Tuning a minibinder for phosphoglycolate phosphatase

The target is a bacterial phosphoglycolate phosphatase.

Target sequence: MEPKKPQVVIFDLDGTLLNTLDDLADAANKMLRLHGFTPHPTDAYRTFVGDGLFVLIKRITPAHTSKEMLQSCMGVFQREYEGNWNNKTALYPEIDTMLNRLTELQVNIAILSNKPDNYTKKCVGEFLASHDFYPVFGQREHIERKPSPTGALEIAKKLNAAPRSCLFVGDSSVDMKTGNAAGMVSIGVSWGFRTESELLEAGAQHIIHHPLELVRYVTNP

Starting binder sequence: LEEYKNFKFDSDLTFEESLEKFKELLRAEIGAEDDDFSILTEEQYDEAMDFFMKSFMDFMFGI

The predicted pose of the binder on its target:
């Protein structure tokens, strides 16, 4: 394989471009306090998230918490997060600069998320409006969700790019599997929710630790 | 277990009402008449509850 400047970078949204951890941790800790349980440091939530919200609630509550209590916790968490999901949510550091640099390099940027399509577009409009993502795809009816490569291959086709000229950038095993199944270069980011070890086990071809490393990768792949 | 993944949310229902309807569907799938989910492994129960929680949050908030 020859090192060439990629034509397209496809990004996951939550945990890759947007840091949603603090708002999730705040809702979870509020739920814990309301049930008389010990809250956790916000950074500890990086190790609790990623395997589903019910599993998260099991991990943060005391061992052997009853199913009935866990269901109560679910309801309280839902209501707390509903009221406060966008309080601290913001782009990760350097994301704005990285995206501007990719645009200057004439690299096309796109989004593929398993979040429902209408809410994906709403999020991009609220937090990423200054950047020209095309296309912006969330979960759409009749399109297989990640880790199926279907959405990623659709993006490549819309942009007239061969899969091998595309990067797939994400923070979870689902993203690594998607990029690899699509024949793209999978790039795992260490600043998101999942560990570097998990990303490597899922087949990440490269790991980056800061968004500006992606610009360096694009200019010298 | 796949039938619970067809669950349809109703925006007029609370979280608790939606959860009870989801559990009705899950009970029907496994042949249970009450909240006895012991026929499911812990992993199967967790997966179903994860599905419900994620789907409810996606349906209500798009996140």
């Amino acid at each position: 394989m020859e090192p060439k400047k990629p034509q397209v970078v496809i990004f996951d949204l939550d945990g890759t471009l947007l840091n949603t951890l603090d708002d999730l941790a705040d809702a979870a800790n509020k739920m814990l306090r309301l049930h008389g349980f010990t809250p956790h440091p916000t950074d500890a939530y990086r190790t609790f998230v990623g395997d589903g919200l019910f599993v998260l609630i099991k991990r943060i509550t005391p061992a052997h918490t009853s199913k009935e209590m866990l269901q109560s916790c679910m309801g309280v968490f839902q209501r707390e997060y509903e009221g406060n999901w966008n309080n601290k949510t913001a782009l990760y550091p350097e994301i704005d600069t990285m995206l501007n640099r990719l645009t200057e390099l004439q690299v096309n940027i796109a989004i593929l998320s398993n979040k429902p399509d209408n809410y994906t577009k709403k999020c991009v409009g609220e937090f990423l409006a200054s950047h020209d993502f095309y296309p912006v795809f969330g979960q759409r009816e009749h399109i297989e969700r990640k880790p199926s490569p279907t959405g990623a291959l659709e993006i490549a086709k819309k942009l007239n790019a061969a899969p091998r000229s595309c990067l797939f950038v994400g923070d979870s095993s689902v993203d690594m599997k998607t990029g690899n199944a699509a024949g793209m270069v999978s790039i795992g980011v260490s600043w998101g929710f999942r560990t570097e070890s998990e990303l490597l086990e899922a087949g990440a071809q490269h790991i980056i630790h800061h968004p500006l490393e992606l610009v360096r990768y694009v200019t010298n792949p | 277990l796949e039938e619970y993944k067809n669950f349809k949310f109703d925006s007029d229902l609370t979280f608790e009402e939606s959860l009870e309807k989801f559990k009705e569907l899950l009970r029907a799938e496994i042949g249970a008449e009450d909240d006895d989910f012991s026929i499911l492994t812990e992993e199967q129960y967790d997966e179903a509850m994860d599905f419900f929680m994620k789907s409810f949050m996606d349906f209500m908030f798009g996140i």

Every structure and outcome described here is a computed prediction, and none has been tested by experiment.

What happens when Q44E puts a negative charge on the binder's second helix? Predicted binding stays about the same. Neither the glutamine nor the glutamate keeps a steady contact with the target, so the new charge has no evident partner. Elsewhere, binder D50 loses a hydrogen bond to the backbone of target V55, at no apparent cost. The starting design remains the running best.

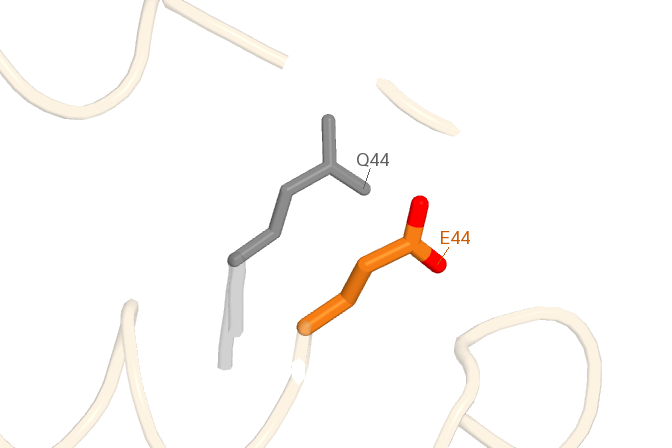
Q44E, with no target residue near enough to draw; close-ups show the old side chain in gray, the new one in orange and target residues in blue. Only one of the repeated predictions is pictured each time, with dashes for its possible hydrogen bonds; a bond that most other predictions lack is treated as absent in the text.

How does the binder respond to I63R, which swaps its final residue, a loop isoleucine, for arginine? This variant is predicted to bind more tightly. The isoleucine rests against target Y81 and W85, whereas the arginine has no lasting contact. However, binder F61, which starts out against target Q78 and E82, now gains contact with target W85 and Y119. A plausible reading is that removing the isoleucine lets the phenylalanine settle against those aromatic rings. I63R is carried forward into the running best.

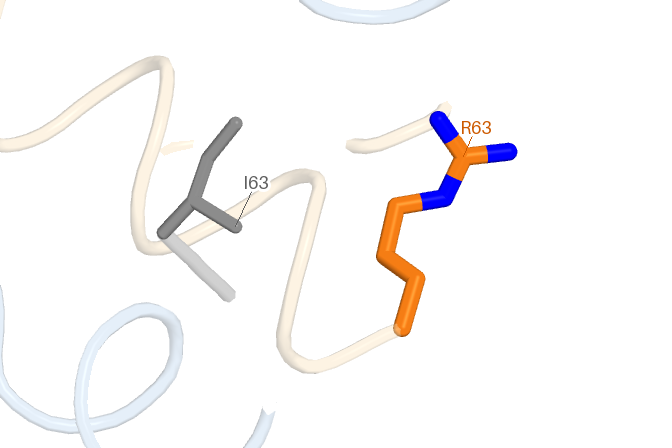
I63R, with the old binder laid onto the new pose and no target residue close enough to draw.

Is there a place for tryptophan on the first helix, as in E20W? The mutation is expected to hurt badly. Binder E20 only grazes target Q71, and with tryptophan there the binder has no reliably predicted position on the target. A large, mostly nonpolar ring may be hard to accommodate beside this polar residue, although so faint an original contact does little to explain the size of the loss. The glutamate stays.

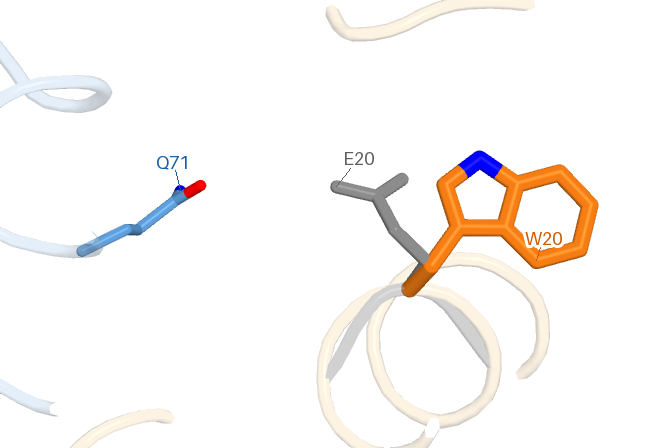
E20W beside target Q71, with the variant laid onto the earlier design's pose.

Does it matter if I39V shortens a side chain in the loop ahead of the binder's second helix? The change is computed to be roughly neutral. Valine keeps the branched, nonpolar character of isoleucine with one carbon fewer, and neither residue touches the target consistently. The running best keeps I39.

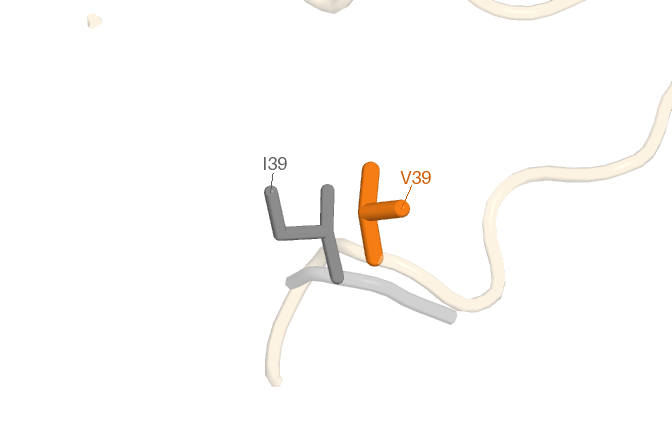
I39V, with no target residue within drawing range.

What about E20L, which tries a smaller nonpolar residue where the tryptophan went? This binder is predicted to bind much more weakly. The leucine does not keep even the glutamate's glancing touch on target Q71, and the binder shifts on the target. On the second helix, binder D50 loses contact with target G52, and binder M53 with target F77. Since both nonpolar replacements fare poorly, the charge or polarity of E20 may help the binder hold its shape or orientation. E20 is retained.

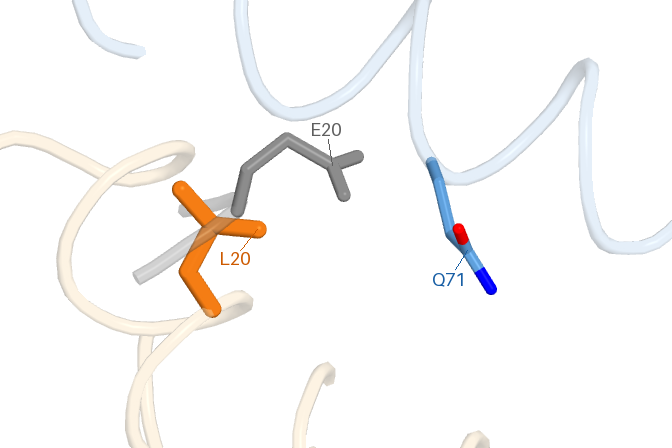
E20L, shown with target Q71.

Can the first helix take a larger aromatic ring through F15W? The swap is computed to be strongly unfavorable. Binder F15 lies against M74, G75 and Q78 on a target helix, where the glycine's lack of a side chain lets a flat ring come close. With tryptophan, no convincing bound arrangement emerges. The likely explanation is that the double ring is too large, or the wrong shape, for that space. The running best keeps its phenylalanine.

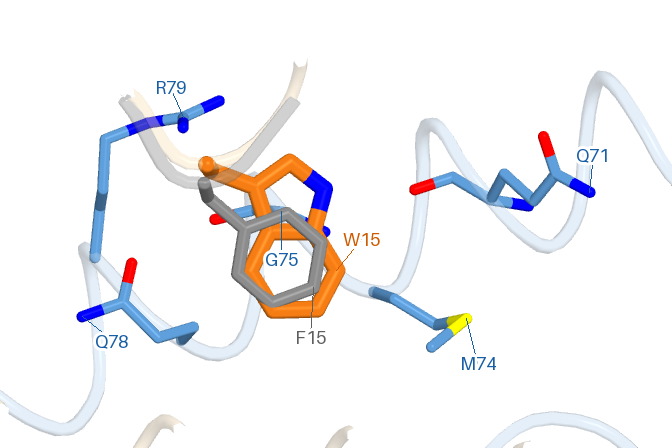
F15W laid onto the earlier design's pose, among target Q71, M74, G75, Q78 and R79.

Would K5R, exchanging one positive residue for another in a loop near the start of the binder, make a difference? It is expected neither to help nor to hurt appreciably. Both side chains lack a stable contact with the target. Far along the chain, binder K54 no longer sits close to the like charge of target R145, but that brings no clear benefit in this variant. K5R is not kept.

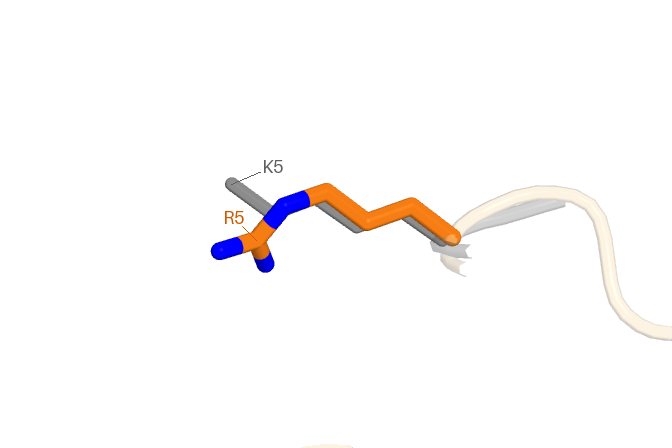
K5R, with no target residue close enough to appear.

What follows when D50Y places a tyrosine midway along the second helix? Binding is predicted to be far weaker. In the running best, binder D50 nestles against target G52 and F54, hydrogen bonds to the backbone of target L53 and F54, and forms a salt bridge with target R145. A short carboxylate is well suited to accepting hydrogen bonds from the backbone amides exposed at the start of a helix. Tyrosine is bulky and uncharged, so it probably cannot fill this role, and the variant has no dependable docking position. D50 stays.

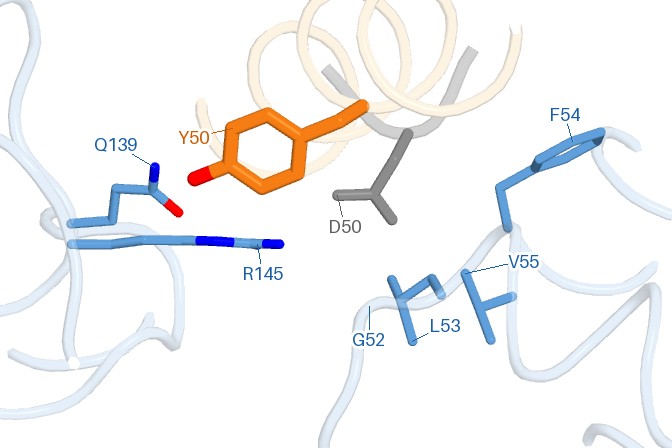
D50Y laid onto the earlier design's pose, with target G52, L53, F54, V55, Q139 and R145.

How does F61R, an arginine near the end of the second helix, fare? It is expected to hurt a great deal. Binder F61 by now sits against target W85, Y119 and K122, where the aromatic rings and the lysine's hydrocarbon stem offer a largely nonpolar surface. With arginine, the way the two proteins meet becomes uncertain. The mutation presumably sacrifices that packing while bringing a positive charge near the lysine. The running best is unchanged.

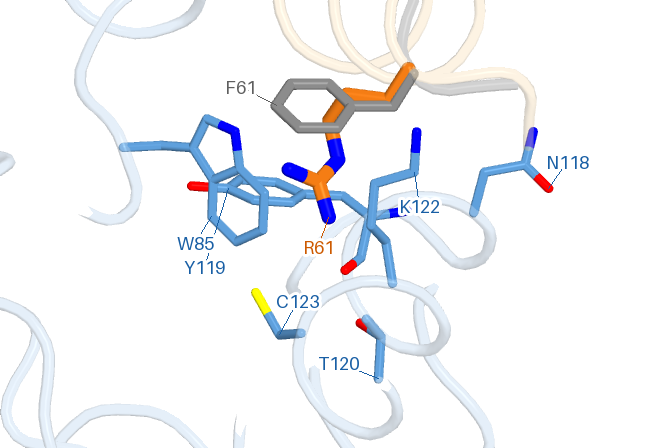
F61R laid onto the earlier design's pose, near target W85, N118, Y119, T120, K122 and C123.

And if position 50 of the binder receives a tryptophan, in D50W? This mutation is computed to be highly unfavorable. The aspartate's backbone hydrogen bonds and its salt bridge to target R145 disappear. The tryptophan does find nonpolar surface, on target F54, K58 and L70, but with the binder sitting in a different orientation. Taken with the tyrosine result, this suggests that aromatic packing cannot replace a compact, charged anchor here. The aspartate is kept.

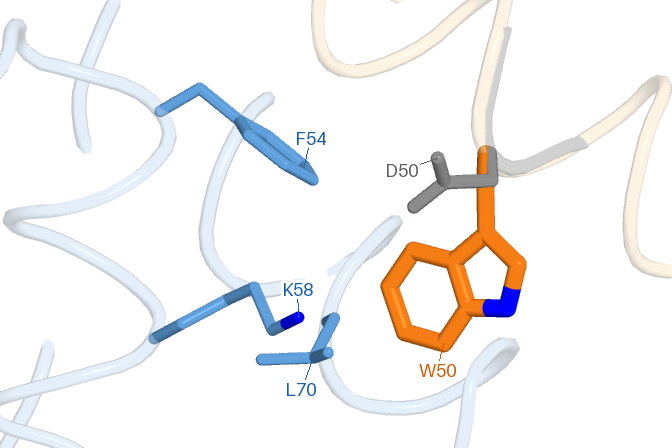
D50W with target F54, K58 and L70, the old binder laid onto the new pose.

What does F61L do, replacing the ring on the second helix with a branched aliphatic side chain? The variant is predicted to bind about as well as the running best. Leucine preserves the contacts with target Y119 and K122, while giving up the one with W85. Set beside the arginine result, this implies that the site needs a nonpolar residue but does not require an aromatic one. With no clear gain, the running best keeps F61.

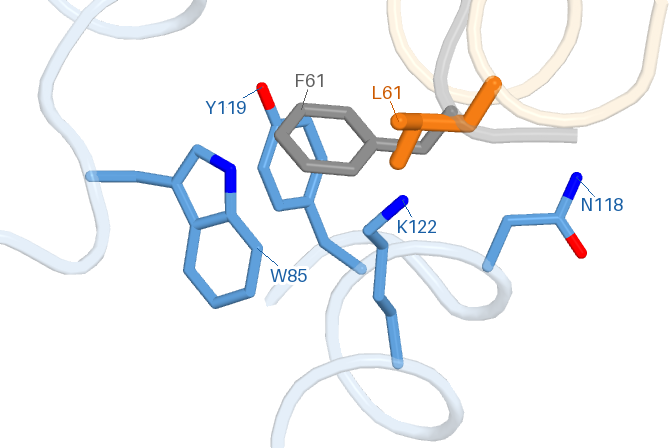
F61L among target W85, N118, Y119 and K122.

Suppose F15S puts a small polar residue on the first helix: what then? The prediction is for much weaker binding. Of the phenylalanine's partners, target M74, G75 and Q78, the serine reaches only Q78. The binder slips, bringing its M49 and F52 onto target M74, and its F52 onto Q78 as well. Meanwhile binder E42 loses its salt bridge to target K58, and binder D50 loses both its contact with target G52 and its hydrogen bond to the F54 backbone. With a larger and a smaller residue both faring badly, phenylalanine appears to be a close fit that helps position the whole binder. It stays in place.

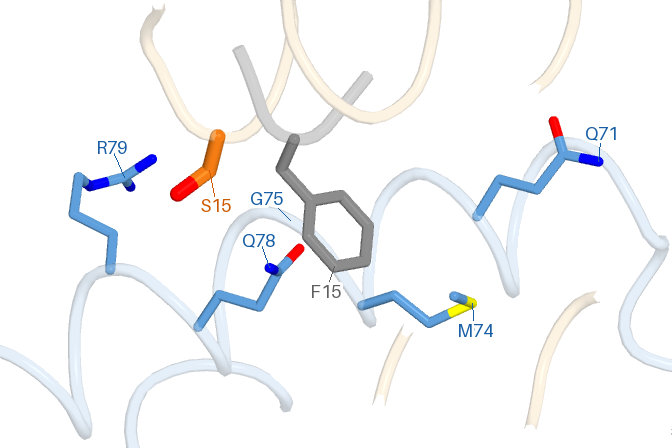
F15S, shown with target Q71, M74, G75, Q78 and R79.

What comes of S11P, a proline in the loop leading into the binder's first helix? It is expected to help. Neither the serine nor the proline has a persistent contact with the target, so the contacts do not explain the gain. Proline restricts backbone motion, and one possibility is that it steadies the loop just ahead of F15. S11P joins I63R in the running best.

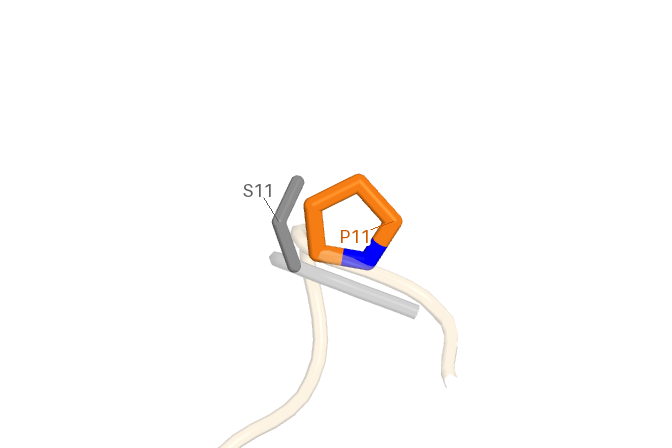
S11P, with no target residue near enough to be shown.

How does proline behave within the first helix itself, in E16P? Here the change is computed to be very unfavorable. Binder E16 forms a salt bridge with target R79, and the proline variant yields no trustworthy placement on the target. Proline removes the charge and may also distort the helix right beside F15; this round cannot separate the two effects. The glutamate remains.

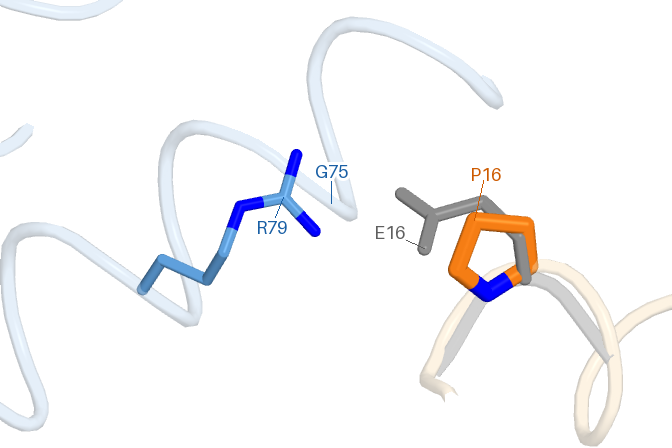
E16P laid onto the earlier design's pose, next to target G75 and R79.

What is the effect of reversing a charge on the second helix with K54E? The resulting binder is predicted to bind more tightly. Binder K54 hydrogen bonds to target Q139, but it also lies close to target R145, positive against positive. The glutamate instead hydrogen bonds to the backbone of target L53 and fits against L53 and P116. The gain probably reflects these new contacts together with relief of the repulsion, although no salt bridge to R145 appears. K54E is carried forward.

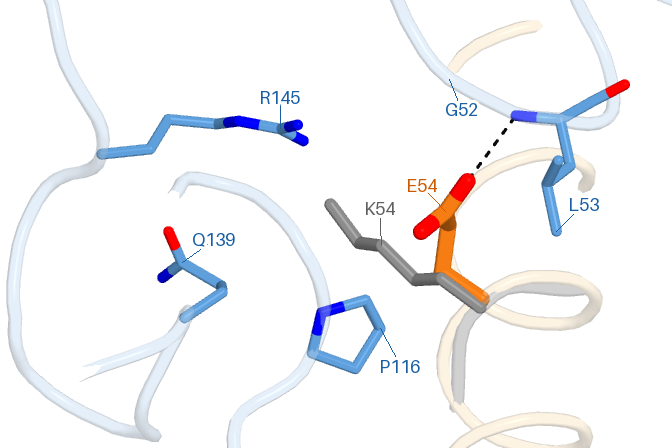
K54E with target G52, L53, P116, Q139 and R145.

Could a smaller nonpolar residue serve on the second helix, as in F56V? The mutation is expected to hurt severely. Binder F56 leans on target Q78, and with valine the complex has no well-defined arrangement. Valine may be too short to reach the glutamine, and its branching close to the backbone also suits a helix less well. Either could contribute, and F56 is retained.

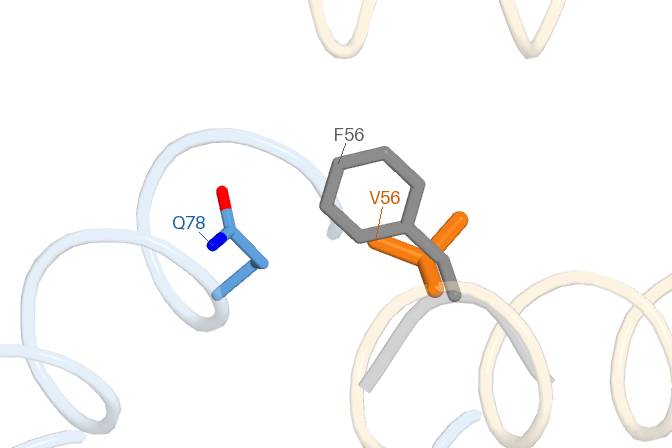
F56V laid onto the earlier design's pose, beside target Q78.

The best design overall combines S11P/K54E/I63R. It is predicted to bind far more tightly than the starting design, and its interface is modelled with confidence.

Final binder sequence: LEEYKNFKFDPDLTFEESLEKFKELLRAEIGAEDDDFSILTEEQYDEAMDFFMESFMDFMFGR

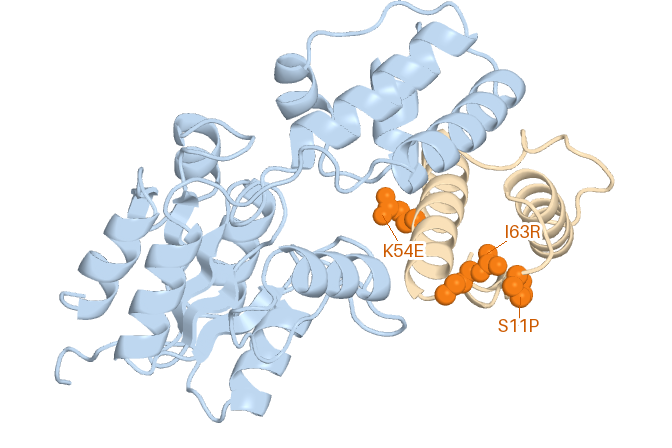
The whole final complex, with the target in pale blue, the binder in pale orange and the side chains that differ from the start as orange spheres.

For this target, the predictions favor a binder that covers the helix running from Q71 to Y81 with well-fitted nonpolar side chains. Phenylalanine is preferred at binder position 15, over target M74, G75 and Q78, and at position 56, against Q78. Binder position 61 needs a nonpolar residue, phenylalanine or leucine, against target Y119 and K122. Binder L19, M49, M53 and M57 extend the packing, though no round tests them.

Around that core, the predictions favor acidic residues on the binder: D50 and E54 hydrogen bonding to the target backbone around L53, and E16 paired with target R79. Further polar contacts in the final model, also untested by mutation, link binder E42 and D46 to target K58, binder K23 and Y45 to target Q71, and binder D58 to the target backbone from D117 to Y119. In the binder's loops, proline at 11 and arginine at 63 are favored even though neither holds the target directly.

The changes the predictions argue against on the binder are large aromatics at 50, tryptophan or leucine at 20, tryptophan or serine at 15, proline at 16, valine at 56 and arginine at 61, along with keeping a lysine at 54, close to target R145.